# Side-chain replacements in a minibinder against a PAS domain-containing protein

The surface this binder covers on its target, a PAS domain-containing protein, consists of an exposed strand, the loop leading into it, neighboring strand residues and one face of a helix. The binder is an 80-residue miniprotein. All structures and binding effects described here are computed, not measured.

Target sequence: MTSTIDSVQQEDQVILLDSVPHPAADAAEPFIVASDRRVILAYPIAEADFERFGPFDPDDDPFCTVLFPDAAFHRLGPPGDVDLEIHPLAMQGLLGYRAHEVVNSSLAAEIATVGSAVPSLRHFVITFQDSTFECVASDYTVVGVYGAGEIASREAFALVR

Starting binder sequence: GARLLSEEELAEIAAEAVVYVQFSSGVTYYFLEDEETGNYYPYAVFMEDGEYYYNFFYVKNNDDDDDEYFELFMSGELDN

Predicted structure:
């Protein structure tokens, strides 16, 4: 099958996922909890979202958890916000401190071609102060927003099994 | 203290782990399941000067039961 060149001609399109809480600045670092079945991303949310996902007081440190089922690829690392322009998708519209989906994703298409029974794969990017999270999975779900990172950690461990 | 980890040991830990936690800083905790209890034993893996190191959680818990130390880690000591 030589027509994989046609899928490379598709243009990645970045859109915002407004329903996903905005990452905080100057806060605890994000982390993932993962098994062979699931990836859960946890991170502190921006104060601007305390009312939307709360109520939370300014002194609270709320974290959200986002579940990515059937994850075929994930990473958490550079770039951070000051170097976001280095990310391959930056010219496609990545914004700092936001969750995104990559429509017509070339990465998701490549991953899909290596499997015989591959579920419909979607490509997600979430940008943080010092890092970027990227994942190719069947879906995403904002499972909850919790008043402390300790609670979010326990919920993530419960979800990953 | 932290101990030097060979590439083979890292591969074995990663292959045997049933859950892992990765922070954006790159520190990774691999949780292996204790078949007798069903609890997890964490390995904190990090890189320094191009070498991989690990630290067992229960080294910090020399005066206490290993189950108590593991339970403290599971209760959210991930940030501490």
């Amino acid at each position: 099958m030589t027509s994989t060149i046609d899928s490379v001609q598709q243009e990645d399109q970045v859109i915002l996922l407004d329903s996903v809480p905005h990452p905080a600045a100057d806060a605890a670092e994000p982390f993932i909890v993962a098994s062979d079945r699931r990836v859960i991303l946890a991170y502190p949310i921006a104060e601007a979202d305390f009312e939307r996902f709360g109520p939370f007081d300014p002194d609270d440190d709320p974290f959200c958890t986002v579940l990515f089922p059937d994850a075929a690829f994930h990473r958490l690392g550079p770039p951070g916000d000051v170097d976001l322009e280095i990310h391959p998708l930056a010219m496609q519209g990545l914004l700092g401190y936001r969750a995104h989906e990559v429509v017509n994703s070339s990465l998701a298409a490549e991953i899909a071609t290596v499997g015989s029974a591959v579920p419909s794969l979607r490509h997600f990017v979430i940008t943080f102060q010092d890092s970027t999270f990227e994942c190719v999975a069947s879906d995403y779900t904002v499972v909850g927003v919790y008043g402390a990172g300790e609670i979010a950690s326990r919920e993530a461990f419960a979800l990953v099994r | 203290g932290a101990r030097l980890l060979s590439e083979e040991e890292l591969a074995e830990i990663a292959a045997e782990a049933v859950v892992y936690v990765q922070f954006s800083s790159g520190v990774t905790y691999y949780f292996l399941e204790d078949e007798e209890t069903g609890n997890y034993y964490p390995y904190a893996v990090f890189m320094e000067d191009g070498e991989y190191y690990y630290n067992f959680f229960y080294v910090k818990n020399n005066d206490d039961d290993d189950d108590e130390y593991f339970e403290l880690f599971m209760s959210g000591e991930l940030d501490n």

The starting design pairs its first strand with the target's backbone at I32 and A34, and serves as the current lead until a variant beats it.

## F31K

Binder F31, on the second strand, rests against F157 on the target helix. The predicted outcome of F31K is a loss of binding, so phenylalanine stays. No reliable bound arrangement emerges, but a charged lysine is probably a poor partner for that aromatic ring.

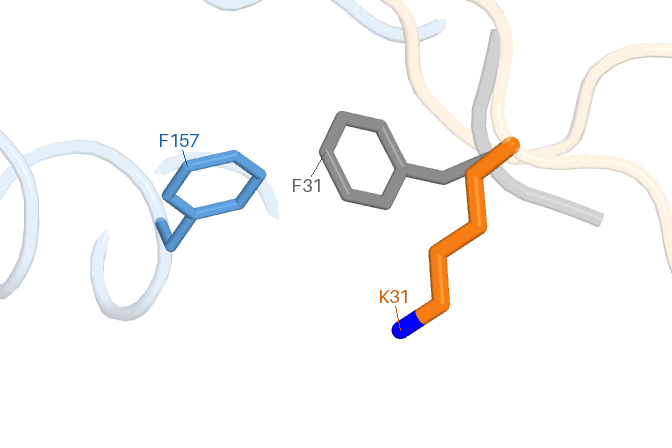
F31K beside target F157, with the old side chain in gray, the new one in orange and the target's residues in blue. Throughout, dashed lines are the polar contacts of just the one model drawn; the text follows the consensus of the predictions, so the two can differ.

## V19W and S24H

On the binder's first strand, V19 touches target F157 and V160. In the following loop, S24 hydrogen-bonds to target E29 and P30 and sits against L76. Modeling suggests that the binder loses affinity with these replacements, and neither is kept. The variant cannot be placed confidently on the target. Either larger side chain might crowd its site.

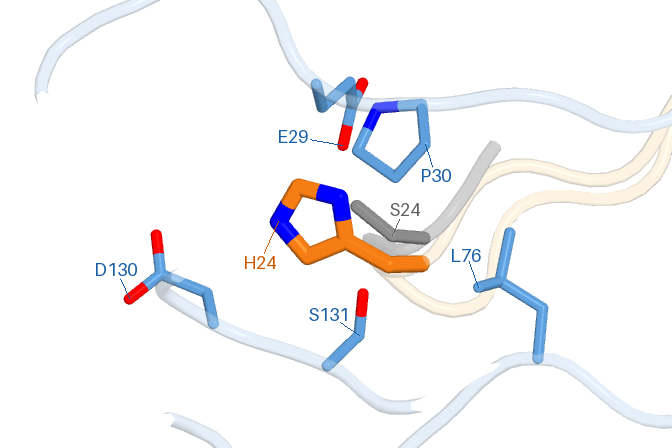
S24H with target E29, P30, L76, D130 and S131.

## S75M

S75, on the binder's second helix, only grazes target E150. The S75M change is predicted to be neutral for binding and is set aside. Methionine brushes target R154 instead, apparently too lightly to matter.

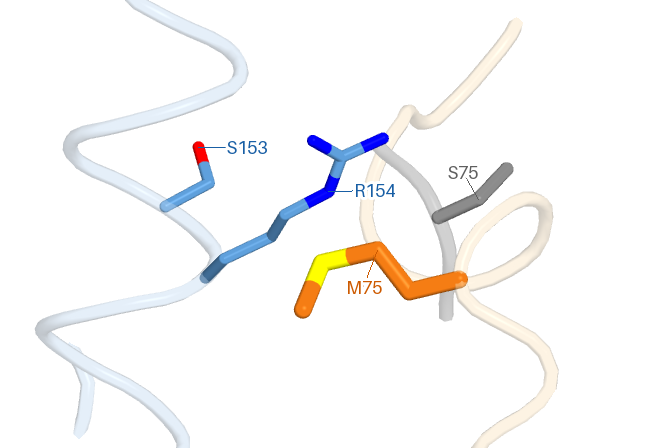
S75M with target S153 and R154.

## Y20K

First-strand Y20 pairs its backbone with target A34, lies against that residue and hydrogen-bonds to target H74. The computed outcome of Y20K is a gain in binding, making this the current lead.

Lysine keeps both hydrogen bonds and shifts its packing from A34 to H74, while binder Q22 gains a hydrogen bond to the backbone of target L76. A flexible chain with a polar tip may fit alongside the histidine better than a rigid ring does.

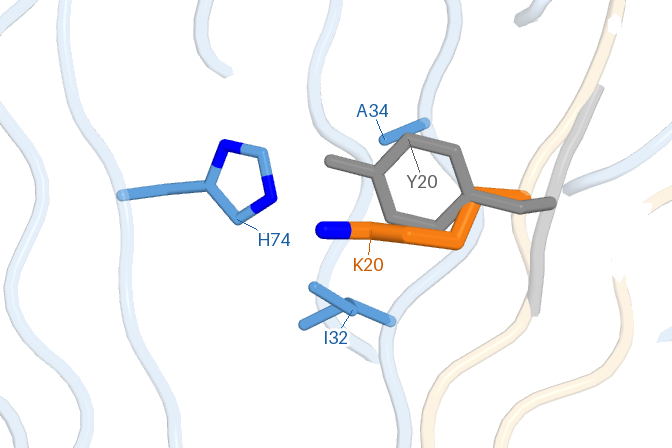
Y20K with target I32, A34 and H74.

## E33S and F73Y

Binder E33, on the second strand, skims target R161, and F73, on the second helix, has no lasting target contact. In the model, the binder retains about the same affinity, so the current lead stands. Neither new residue engages the target. A salt bridge from binder D67 to target R154 disappears without evident net cost.

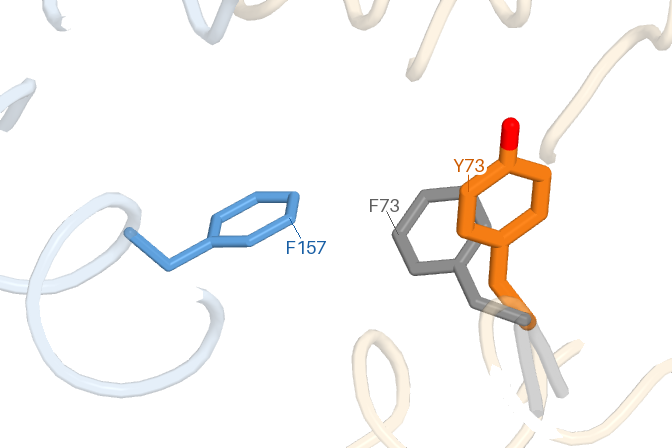
F73Y with target F157.

## K20L

Binder K20 pairs with target A34 and both touches and hydrogen-bonds to target H74. The K20L change is predicted to hurt binding, so lysine stays.

Leucine preserves the backbone pairing and leans on A34, but the H74 contacts go, along with the binder's Q22 bond to L76 and D67 bridge to R154. Tyrosine and lysine both offer H74 a polar group, and leucine's lack of one likely contributes.

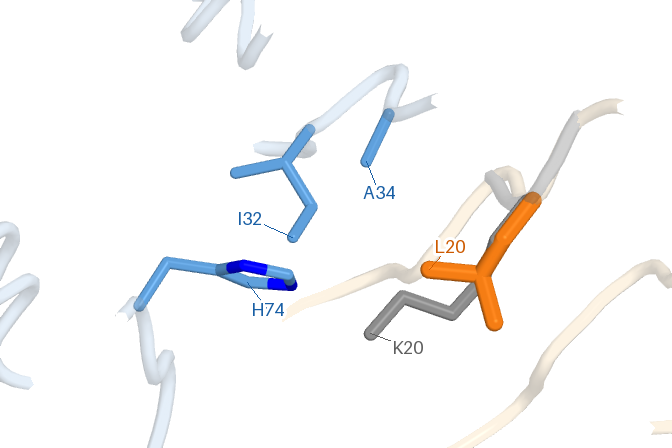
K20L with target I32, A34 and H74.

## F23I

F23 ends the binder's first strand, lying against target E29 and F31. The modeled outcome of F23I is weaker binding, and it is dropped.

Isoleucine makes only glancing contact there. The binder also loses S24's backbone bond to target E29, its own F31 contact with target F157, and the D67 salt bridge. The shorter, branched side chain seems unable to fill the ring's space, perhaps unsettling the wider interface.

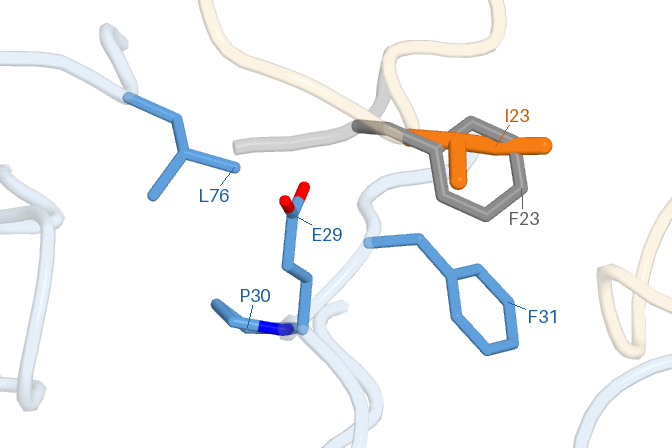
F23I with target E29, P30, F31 and L76.

## M74H

In the current lead, second-helix M74 has no persistent partner on the target. Modeling suggests that affinity holds level with M74H, so methionine remains. The histidine meets target G149, and binder F70 and F73 reach target R154 and S153, respectively. The contacts do not explain why no benefit follows.

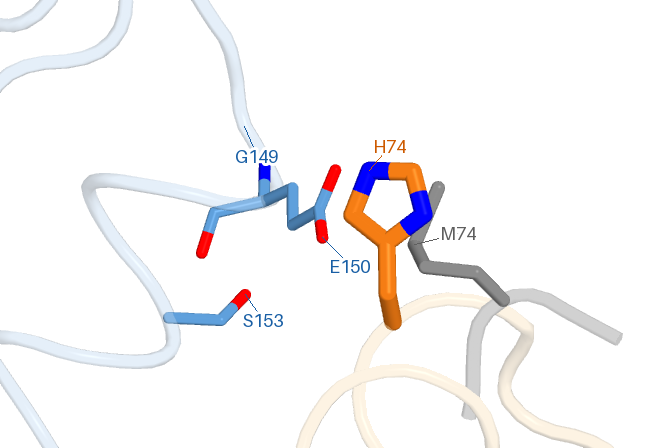
M74H with target G149, E150 and S153.

## F31M

Binder F31 sits against target F157. The F31M change is computed to be neutral and is not adopted. Methionine keeps the contact. Together with the lysine result, this suggests that the position needs hydrophobic character but not necessarily a ring.

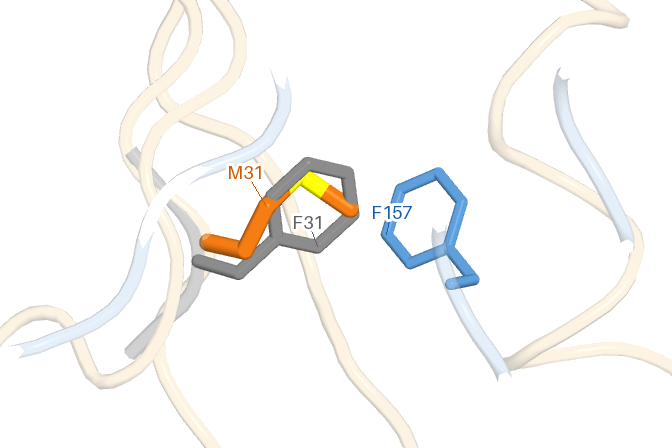
F31M with target F157.

## V18R and Y69F

First-strand V18 lightly touches target A34 and S35, while second-helix Y69 makes no stable target contact. The predicted outcome is no real change in binding, and both replacements are left behind. Arginine remains peripheral. Binder F69, F70 and M74 pick up target F157, R154 and E150, respectively, yet the extra packing brings no clear advantage.

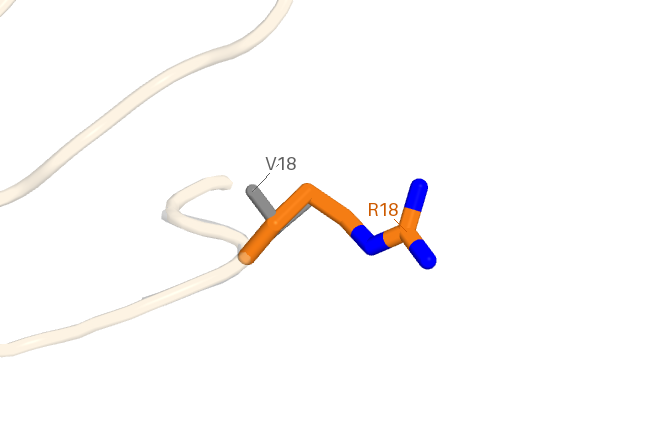
V18R, with no target residue near enough to be drawn.

## Y40D and F70Y

Y40, on the binder's third strand, hydrogen-bonds to target R161, and second-helix F70 contacts target S153. With both replaced, the binder is expected to retain its affinity, leaving the current lead unchanged. Aspartate loses touch with the target, while Y70 spans target E150 and S153. Either the R161 bond is dispensable or the two effects offset each other.

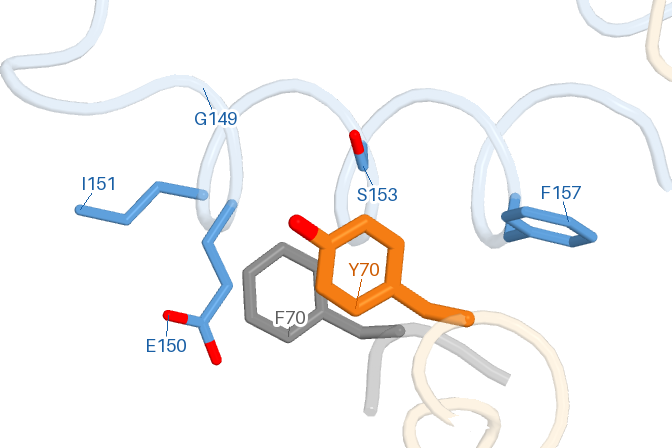
F70Y with target G149, E150, I151, S153 and F157.

## D66L

D66, on the binder's second helix, just reaches target F157. The D66L change helps predicted binding by a large margin, and this variant becomes the current lead.

Leucine settles against target R154, which also gains a salt bridge from binder D63 and packing from F70. Binder M74 meets target F63, although Q22 stops packing against target I32. Arginine has a hydrocarbon stem as well as a charged tip. Leucine plausibly covers the stem and spares the cost of burying a carboxylate near F157, letting the helix seat better.

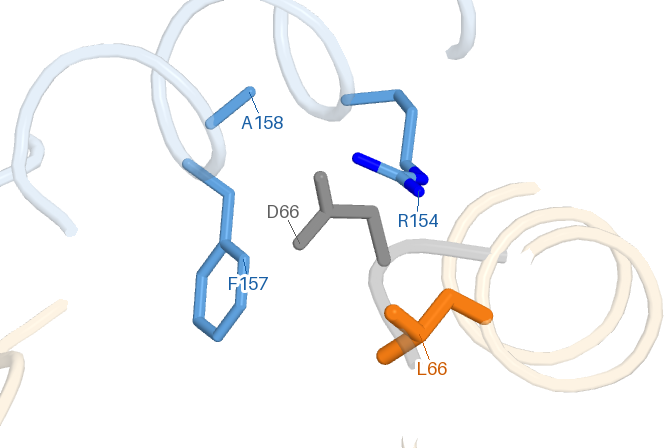
D66L with target R154, F157 and A158.

## V21I and F73M

First-strand V21 rests on target V33, whereas binder F73 has no regular target contact. The computed outcome is a gain in binding, and both replacements join the current lead. I21 keeps the V33 contact, and M73 grazes target S153. Isoleucine's extra carbon may fill the space better, but neither replacement can be credited alone.

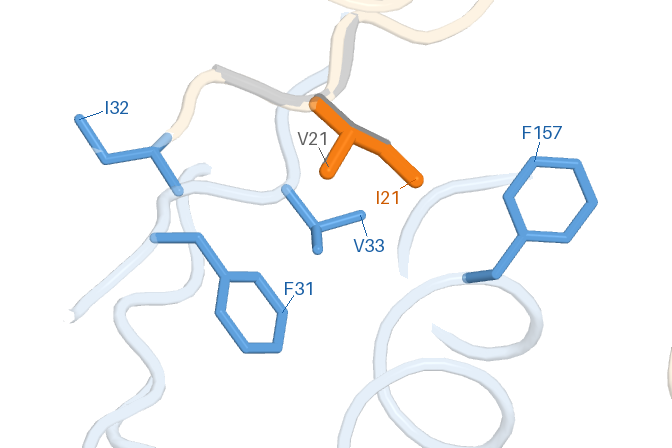
V21I with target F31, I32, V33 and F157.

## S24T

Binder S24 hydrogen-bonds to target E29 and P30 while nestling against P30 and L76. Modeling suggests that the binder loses affinity upon S24T, so serine stays.

Threonine holds on to E29 and L76 but loses P30. Binder Q22 loses its L76 bond, and binder E71 ends up near the similarly charged target E150. Even one added methyl appears too much for this loop, consistent with the earlier variant containing S24H.

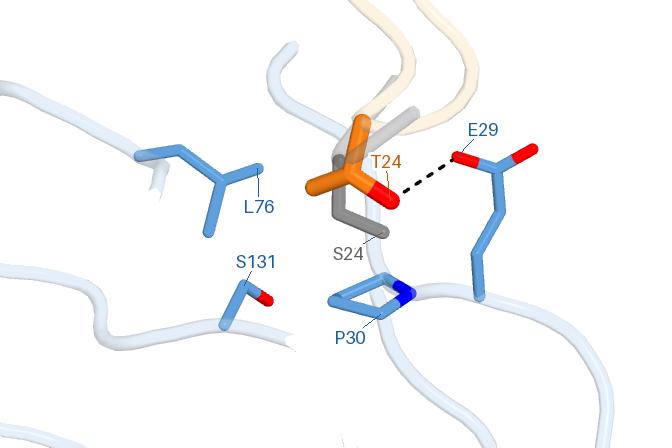
S24T with target E29, P30, L76 and S131.

## Q22M

First-strand Q22 pairs with target I32 and hydrogen-bonds to the backbone of target L76. The Q22M change is neutral for modeled binding and is not carried forward. Strand pairing survives, the L76 bond goes, binder I21 gains contact with target F31, and binder E71 approaches target E150. The L76 bond therefore seems nonessential.

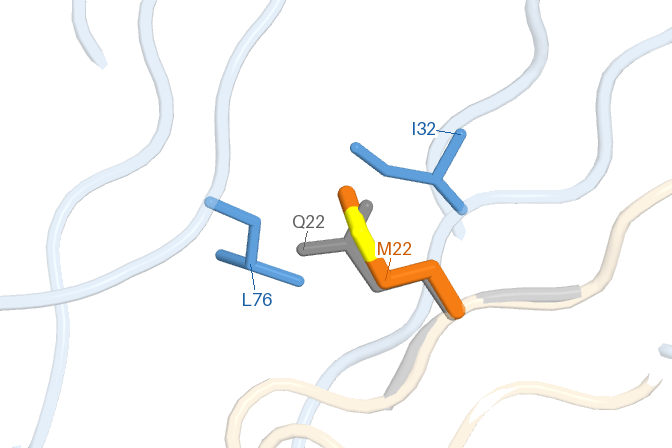
Q22M with target I32 and L76.

## V19M and Q22E

Binder V19 contacts target F157 and V160, while Q22 bonds to target I32 and L76. The predicted outcome of this pair is a loss of binding, and neither is kept.

M19 extends its contacts to target R161. E22 exchanges the L76 bond for one to target H74, while binder K20 loses its H74 bond and leans on target A34. Glutamate may displace lysine from the histidine, or methionine may be too bulky; this variant cannot separate the two.

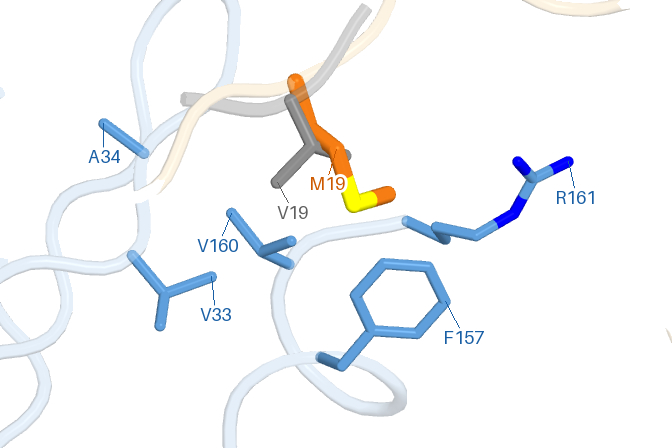
V19M with target V33, A34, F157, V160 and R161.

## Y20K, V21I, D66L and F73M together

The best design overall carries these four replacements. Its interface is confidently modeled, and its predicted binding is far better than the starting design's.

Final binder sequence: GARLLSEEELAEIAAEAVVKIQFSSGVTYYFLEDEETGNYYPYAVFMEDGEYYYNFFYVKNNDDDLDEYFELMMSGELDN

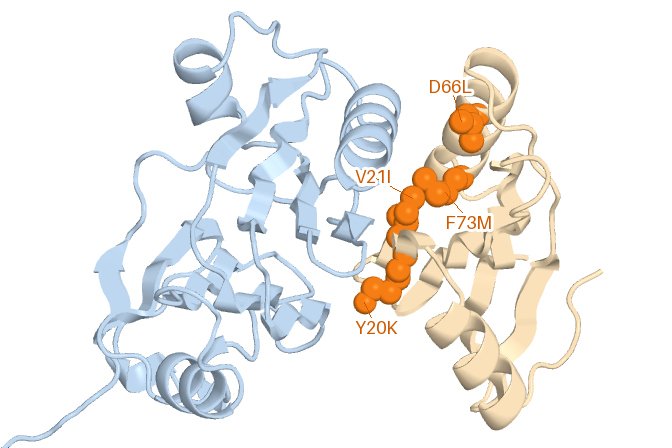
The final complex, with the target in pale blue, the binder in pale orange and side chains that differ from the start as orange spheres.

## What this target wants from a binder

The predictions favor a binder strand paired with target I32 and A34 through positions 22 and 20. Lysine is the best residue tried at 20, beside target H74, while 22 accepts glutamine or methionine. The alternating positions are hydrophobic: valine at 19, isoleucine at 21 and phenylalanine at 23. Serines at 24 and 25 then hydrogen-bond to target E29.

Along the target helix, the predictions favor phenylalanine or methionine at binder position 31 against F157, and especially leucine at 66 against R154. In the best design, binder D63 and D67 form salt bridges with that arginine, while F70 and M74 extend the packing.

They argue against lysine at binder position 31, leucine at 20, isoleucine at 23 and enlarging the serine at 24. Larger residues at 19 and glutamate at 22 are also suspect, though they appear only in paired replacements.